Q: The target is Type II secretion system protein H from an Acidobacteriota bacterium.

Target sequence: MMFVTAAAGILAAAAVPQLTATIERTRTLSAARYLAGRLAFARTQAVARSANVALMLTPGGDTSTLAVYIDGNGNGVRVREAGDVDQVLSAPVRFDTMFPHVAVSTHDPADPPAAETTTLMSFTPLGTASSGTLYLRGRDGSEYAVRVLGATGRTRVLRYEAITRTWVEVL

Starting minibinder: FKKIIKKILKIFKSQLKELKELIKNQMNNPEMTRREKREIIKELKKPMKILKILIKILKKLLKE

Here is the predicted structure of the unmutated complex.
Amino acid sequence: MMFVTAAAGILAAAAVPQLTATIERTRTLSAARYLAGRLAFARTQAVARSANVALMLTPGGDTSTLAVYIDGNGNGVRVREAGDVDQVLSAPVRFDTMFPHVAVSTHDPADPPAAETTTLMSFTPLGTASSGTLYLRGRDGSEYAVRVLGATGRTRVLRYEAITRTWVEVL
Amino acid sequence: FKKIIKKILKIFKSQLKELKELIKNQMNNPEMTRREKREIIKELKKPMKILKILIKILKKLLKE
């Protein structure tokens, strides 16, 4: 009985890091898919409403918020005018609350560090966009990216493969 | 022995709670397609089963 209890305890303790890494990686992937879905929603709304629609991401260490705005006066969605002149299509949500311990960044982690700034990913009535990439990093060190192709407005979720040092599309 | 098992059990219960909340948050997301929701649940199904089994085993060990 004592050896079985000790062996079970040791095996369970060895499982903790692997289960934690799996949970963190899956949360990070889910966050990337959520962002990709919000971008697709913004694009669909831009086409359906024949108006500019933008996703605004305010990245930050402790709090990151995500909101979707529609151009209320035809002048385009602006960072400093969001919520004042433009209509809110999707109320701001706390990304850090939905996906704890998932960091969102606007710069490639392979590049030198840069200050994080509020980012607008805008879609036109034709469904085109400004090209851009959002990078996500989980507490386990897993890395994902959401890339928007400007000409089509299409989004893709990518996973960083550390061994090959390449980004691979996640379907 | 029981003190270590209680600590591990608490960790596994916390991890299970995090998995349940992640699934709930995604199921309540109106912007995700039915296919995307199914894929997330599929990826979390195996870790959730393993956690439930480990929790059950550790609970039995504490009763002895």

A: Every structure and binding outcome here is a prediction, with no measured affinity behind it.

Q: What does Glu18→Arg + Glu31→Leu + Leu44→Gln do to the binder?

A: It makes a poorer predicted binder, so the start remains the current lead. Neither design docks convincingly, which leaves no contacts to explain the difference.

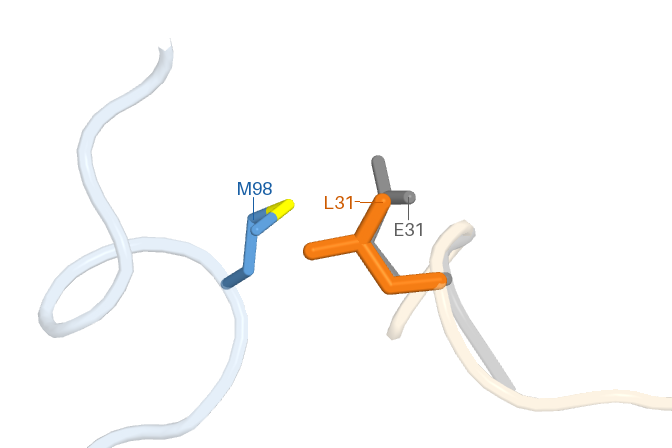
Glu31→Leu near target Met98, with the old binder overlaid on the new pose, the old side chain gray, the new one orange and target residues blue. Throughout, dashed lines are the polar contacts of just the one model drawn; the description keeps to bonds found in a majority of the models.

Q: And Phe1→Asn + Gln26→Gly?

A: This variant is more likely to bind, by the model, and becomes the current lead. A credible pose appears, with Asn1 against target Thr5, while Gly26 in the binder's first helix makes no lasting contact. Either edit could be responsible.

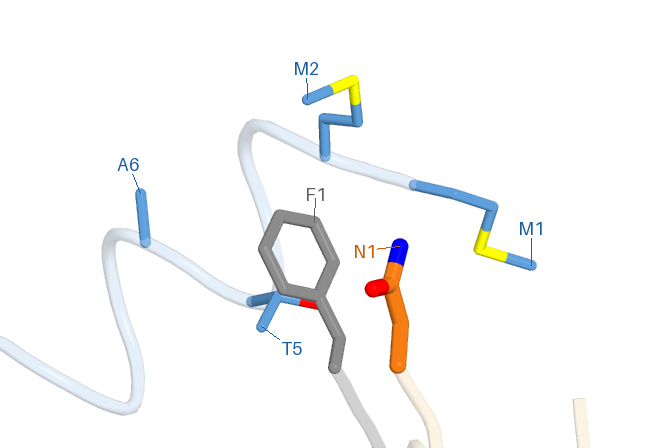
Phe1→Asn with target Met1, Met2, Thr5 and Ala6.

Q: How about Ile8→Thr + Phe12→His + Glu31→Val + Ile40→Met?

A: The set is predicted to be beneficial and is carried forward. In the first helix, position 8 moves from target Ala8 and Ala12 to Ala12 and Ala13. His12 keeps phenylalanine's packing on target Ala15 and Val16 and adds a hydrogen bond to the backbone of Ala12. In the loop, Val31 gives up a salt bridge to target Arg38 but stays against Tyr34 and Gly37. Position 40 remains marginal. Binder Leu54 and Leu58 also reach target Ala12, so a closer fit around that small residue may be the gain.

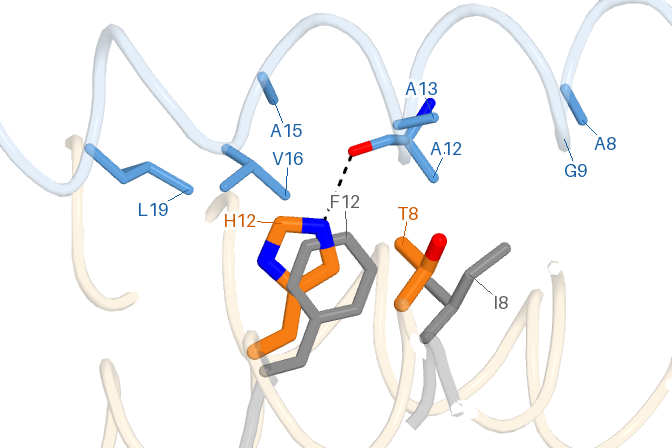
Phe12→His and Ile8→Thr with target Ala8, Ala12, Ala13, Ala15 and Val16.

Q: What comes of Met32→Tyr + Met40→His?

A: The pair is predicted to be neutral, and the current lead stands. Unlike methionine, Tyr32 packs against target Arg33 and hydrogen bonds to the backbone of Ser30, while His40 only grazes the target. New contacts need not bring a predicted gain.

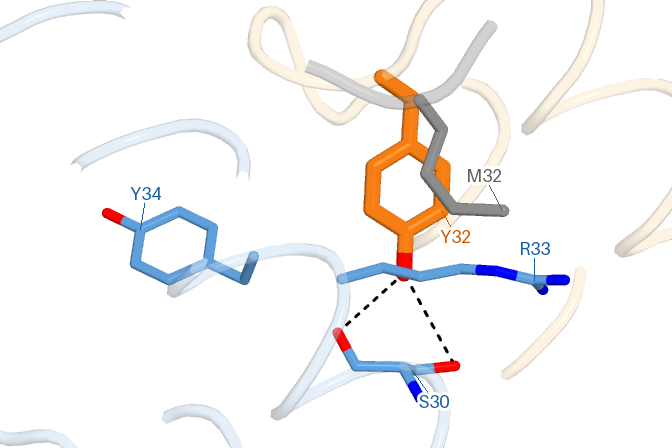
Met32→Tyr with target Ser30, Arg33 and Tyr34.

Q: And Ile57→Leu alone?

A: It is expected to make no real difference and is not kept. Both side chains just brush target Ala8 from the second helix, so this exchange of similar shapes probably changes little.

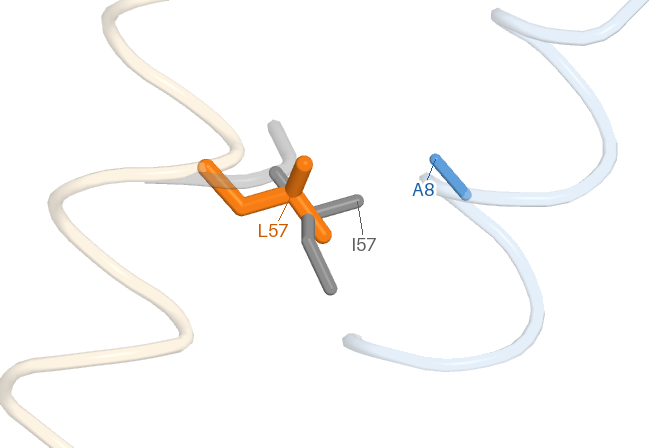
Ile57→Leu beside target Ala8.

Q: What about Glu36→Ala?

A: This edit is expected to help, and it joins the current lead. The glutamate, in the second helix, forms a salt bridge with target Arg33, whereas alanine only skims Arg33 and Leu171. Binder Met32 now packs against that arginine, and binder Glu18 no longer sits near the like charge of target Glu24. Those adjustments may be worth more than the salt bridge, since such pairs often contribute little when exposed to water.

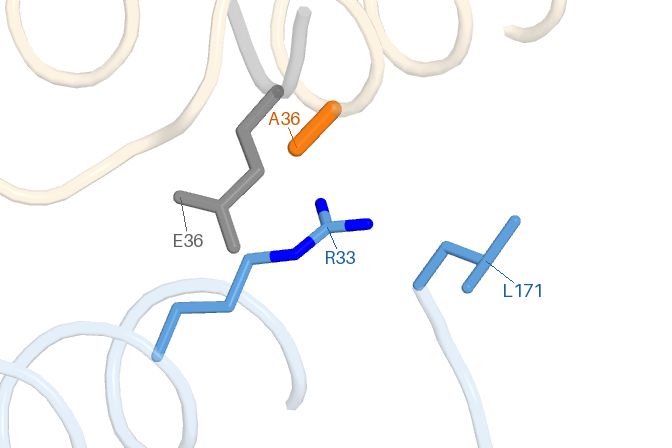
Glu36→Ala with target Arg33 and Leu171.

Q: How does Asn25→Ile + Gly26→Asn + Leu54→Phe fare?

A: It is a better predicted binder and takes over as the current lead. Positions 25 and 26 previously had no stable contact. Now Ile25 lies against the hydrophobic target residues Met98 and Phe99, and Asn26 hydrogen bonds to target Ser30. Phe54 extends leucine's contact with target Ala12 to Leu11, Ala15 and Leu19, plausibly because a broad ring covers more of this nonpolar surface. Binder Asn29 also gains a hydrogen bond to the backbone of target Arg33. The credit cannot be divided among the edits.

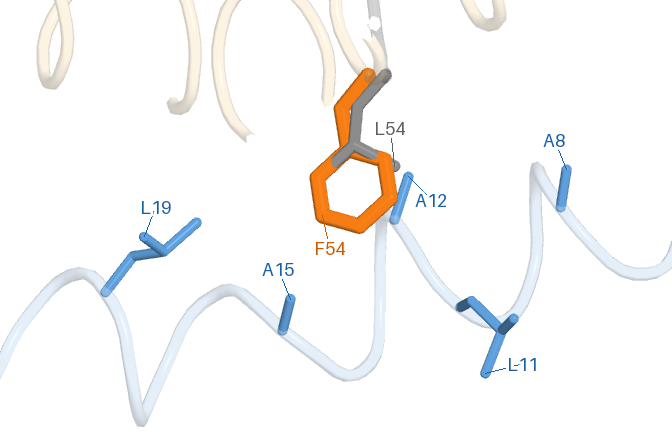
Leu54→Phe with target Ala8, Leu11, Ala12, Ala15 and Leu19.

Q: What happens with His12→Val + Gln15→Val + Phe54→Ile + Ile57→Phe?

A: The variant is less likely to bind, by the model, and is dropped. The short valines lose His12's hydrogen bond to target Ala12 and Gln15's to target Thr20. Of the ring's contacts, Ile54 keeps only target Leu11. Phe57 trades target Ala8 for Ala7 and Leu11, apparently too little to compensate.

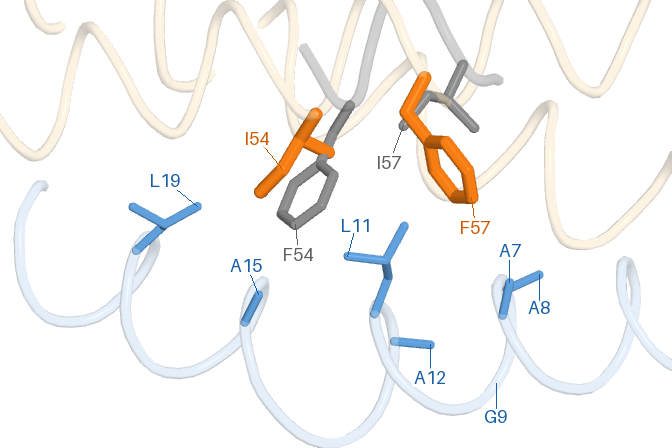
Phe54→Ile and Ile57→Phe with target Ala7, Ala8, Leu11, Ala12, Ala15 and Leu19.

Q: And His12→Phe + Val31→Phe + Leu58→Val?

A: Together they are expected to hurt, so the current lead is unchanged. Both rings find more packing, Phe12 reaching target Ala15 and Leu19 and Phe31 reaching target Tyr34, Arg38 and Phe41. However, the pose shifts, the backbone hydrogen bonds from binder His12 and Asn29 disappear, and Val58 lets go of target Ala12. The added bulk may push the binder out of position.

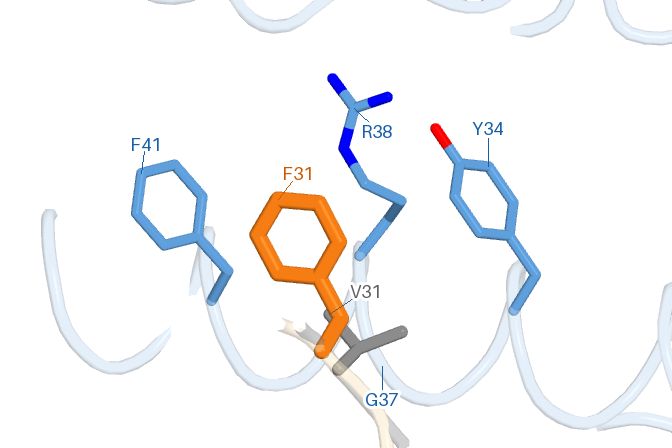
Val31→Phe with target Tyr34, Gly37, Arg38 and Phe41, the old binder overlaid on the new pose.

Q: What is the effect of His12→Met + Glu18→Gly + Ala36→Glu?

A: It is predicted to be deleterious, and none of the edits is kept. Met12 packs on target Ala12 and Val16 without histidine's hydrogen bond. Gly18 loses both the packing on target Ile23 and a salt bridge to Arg27, and glycine tends to weaken a helix. Glu36 touches target Leu171, as alanine does, without recovering its bridge to Arg33.

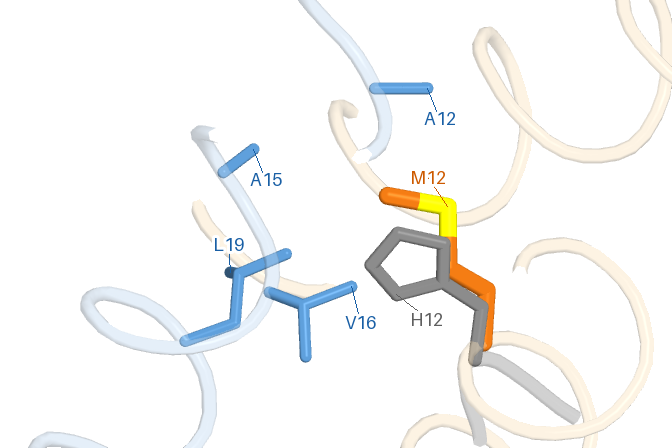
His12→Met with target Ala12, Ala15, Val16 and Leu19.

Q: How about Gln15→Tyr + Glu18→Val + Ile57→Leu?

A: The result is a better predicted binder, which becomes the current lead. Tyr15 preserves glutamine's hydrogen bond to target Thr20 while packing on Leu19, Thr20 and Ile23, a patch that suits a ring with a polar tip. Val18 stays against target Ile23 but forfeits the Arg27 salt bridge. Leu57 still meets target Ala8, and that edit was predicted to be neutral alone, so the gain probably comes from position 15, 18 or both.

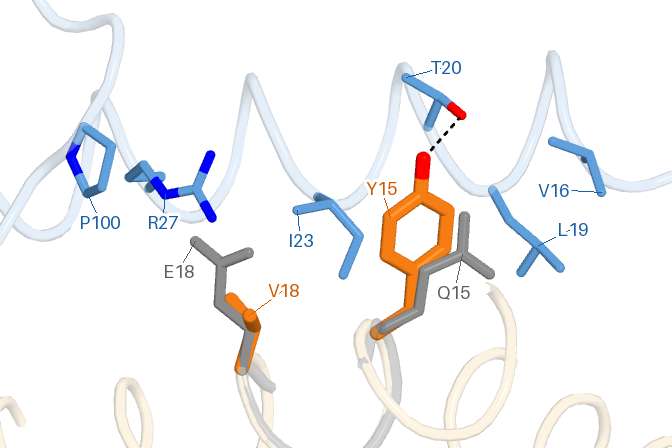
Gln15→Tyr and Glu18→Val with target Val16, Leu19, Thr20, Ile23 and Arg27.

Q: What does Glu21→Lys + Asn29→Asp + Glu64→Gln do?

A: It leaves the design far less likely to bind, by the model, and is discarded. Asp29 loses asparagine's hydrogen bond to the backbone of target Arg33, perhaps because aspartate has no side-chain donor, and only grazes Tyr34. Binder Leu19 also comes away from target Thr26. Lys21 newly skims target Thr97 and Met98, and position 64 stays peripheral. All three edits alter charge, and the contacts may not fully explain so large a drop.

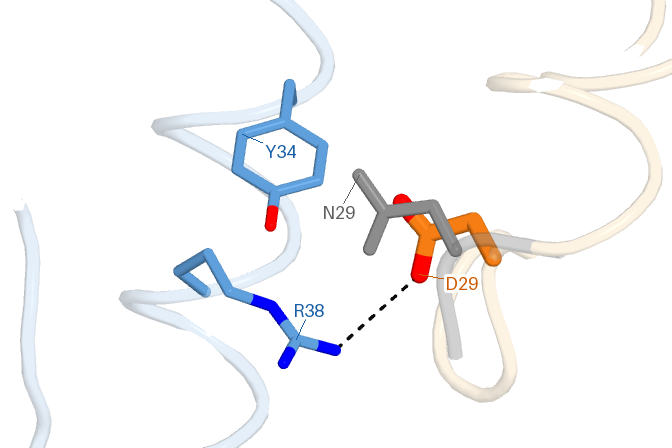
Asn29→Asp with target Tyr34 and Arg38, the old binder overlaid on the new pose.

Q: And Leu51→Phe?

A: The edit is expected to hurt, so leucine stays. From the second helix, the ring keeps the contact with target Leu19 and adds Ile23. The contacts do not explain the decline, though crowding is possible.

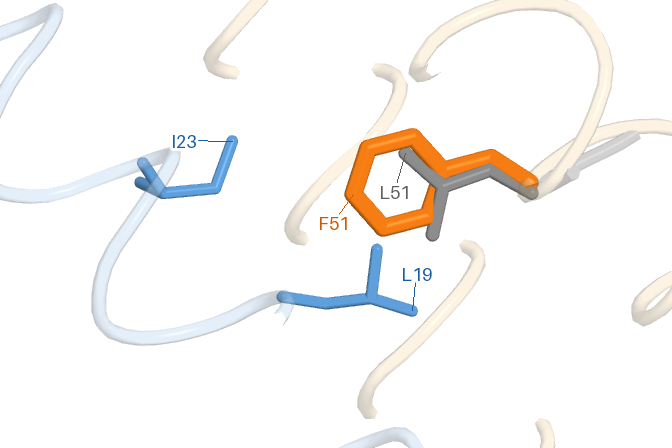
Leu51→Phe with target Leu19 and Ile23.

Q: What about Tyr15→Phe + Val18→Phe + Leu58→Phe?

A: This is a much poorer predicted binder, and the current lead holds. Without the hydroxyl, Phe15 loses its hold on target Thr20. Phe18 and Phe58 gain no partners beyond target Ile23 and Ala12, while binder Thr8, Ile11 and His12 each lose packing. The larger rings may wedge the helices apart.

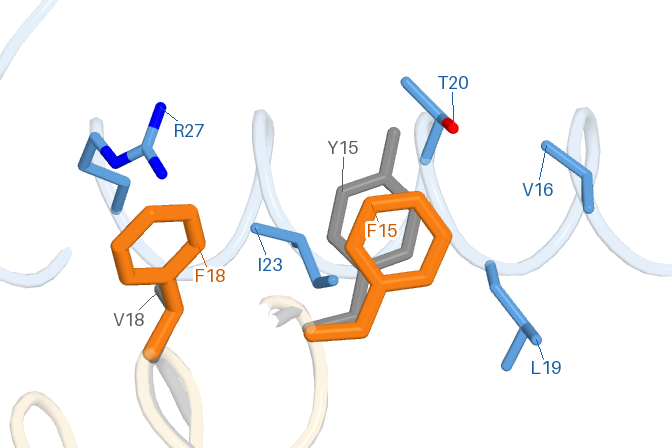
Tyr15→Phe and Val18→Phe with target Val16, Leu19, Thr20, Ile23 and Arg27.

Q: How does Asn26→Tyr + Leu44→Tyr + Phe54→Tyr turn out?

A: It is predicted to be strongly deleterious and is set aside. Tyr26 packs on target Ser30 and Arg33 but loses the hydrogen bond to Ser30, which Tyr44 now makes while still touching target Thr26. Tyr54 keeps target Ala12 but loses Leu11, possibly because a hydroxyl suits that greasy surface poorly. Binder Asn29 and Met32 both lose their contacts with target Arg33.

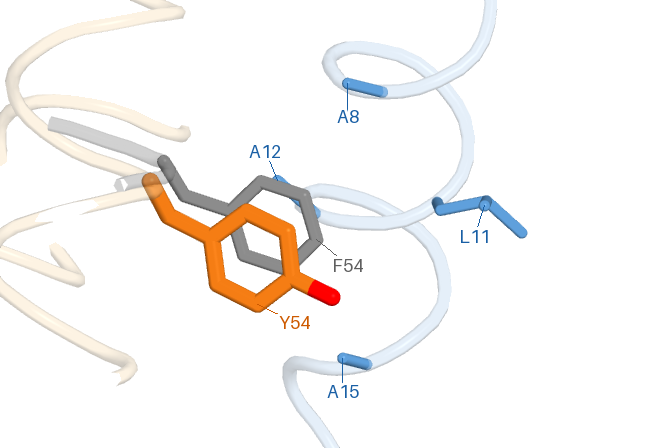
Phe54→Tyr with target Ala8, Leu11, Ala12 and Ala15.

Q: And Val18→Ala + Ile25→Met + Asn26→Phe + Glu64→Gln?

A: The variant is far less likely to bind, by the model, and is not kept. It has no reliable pose, so the cause is uncertain. The edits do alter three contacts at once: Val18 with target Ile23, Ile25 with target Phe99, and Asn26 with target Ser30.

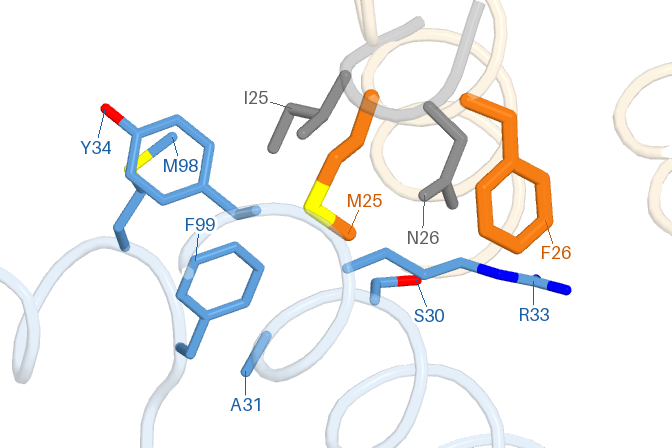
Ile25→Met and Asn26→Phe with target Ser30, Arg33, Met98 and Phe99, the variant overlaid on the earlier design's pose.

Q: Which design is best overall?

A: The lead that gained Gln15→Tyr + Glu18→Val + Ile57→Leu is a far better predicted binder than the start, with a confidently modelled interface.

Final sequence: NKKIIKKTLKIHKSYLKVLKELIKINMNNPVMTRRAKREMIKELKKPMKILKIFIKLLKKLLKE

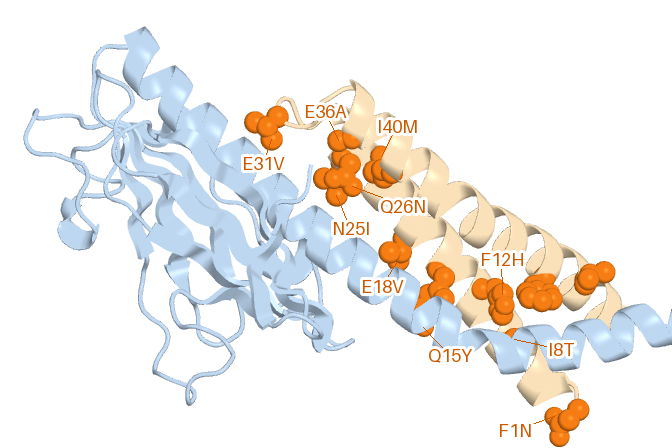
The final complex, with the target pale blue, the binder pale orange and side chains that differ from the start as orange spheres.

Q: What does this target want from a binder?

A: The predictions favor two helices laid along the target's largely nonpolar helical stretch from Thr5 to Thr26. Binder Thr8, His12, Phe54 and Leu58 surround target Ala12, with the plain ring at 54 also covering target Leu11. Aliphatic side chains at binder positions 11, 18, 19, 44, 51, 57 and 61 line this stretch. Binder Leu22 and Ile25 cover target Phe99, while the small Val31 and Ala36 sit by target Gly37 and Leu171, respectively.

They also favor a few well-placed hydrogen bonds: binder Tyr15 to target Thr20, Asn26 to target Ser30, and Asn29 to the backbone of target Arg33. Salt bridges to the target's arginines appear dispensable.

The predictions argue against phenylalanine at binder position 51. Less certainly, since these edits came in groups, they disfavor rings at 18, 26, 31, 44 and 58, replacing His12 or Phe54, glycine at 18, aspartate at 29, and losing the hydroxyl of Tyr15.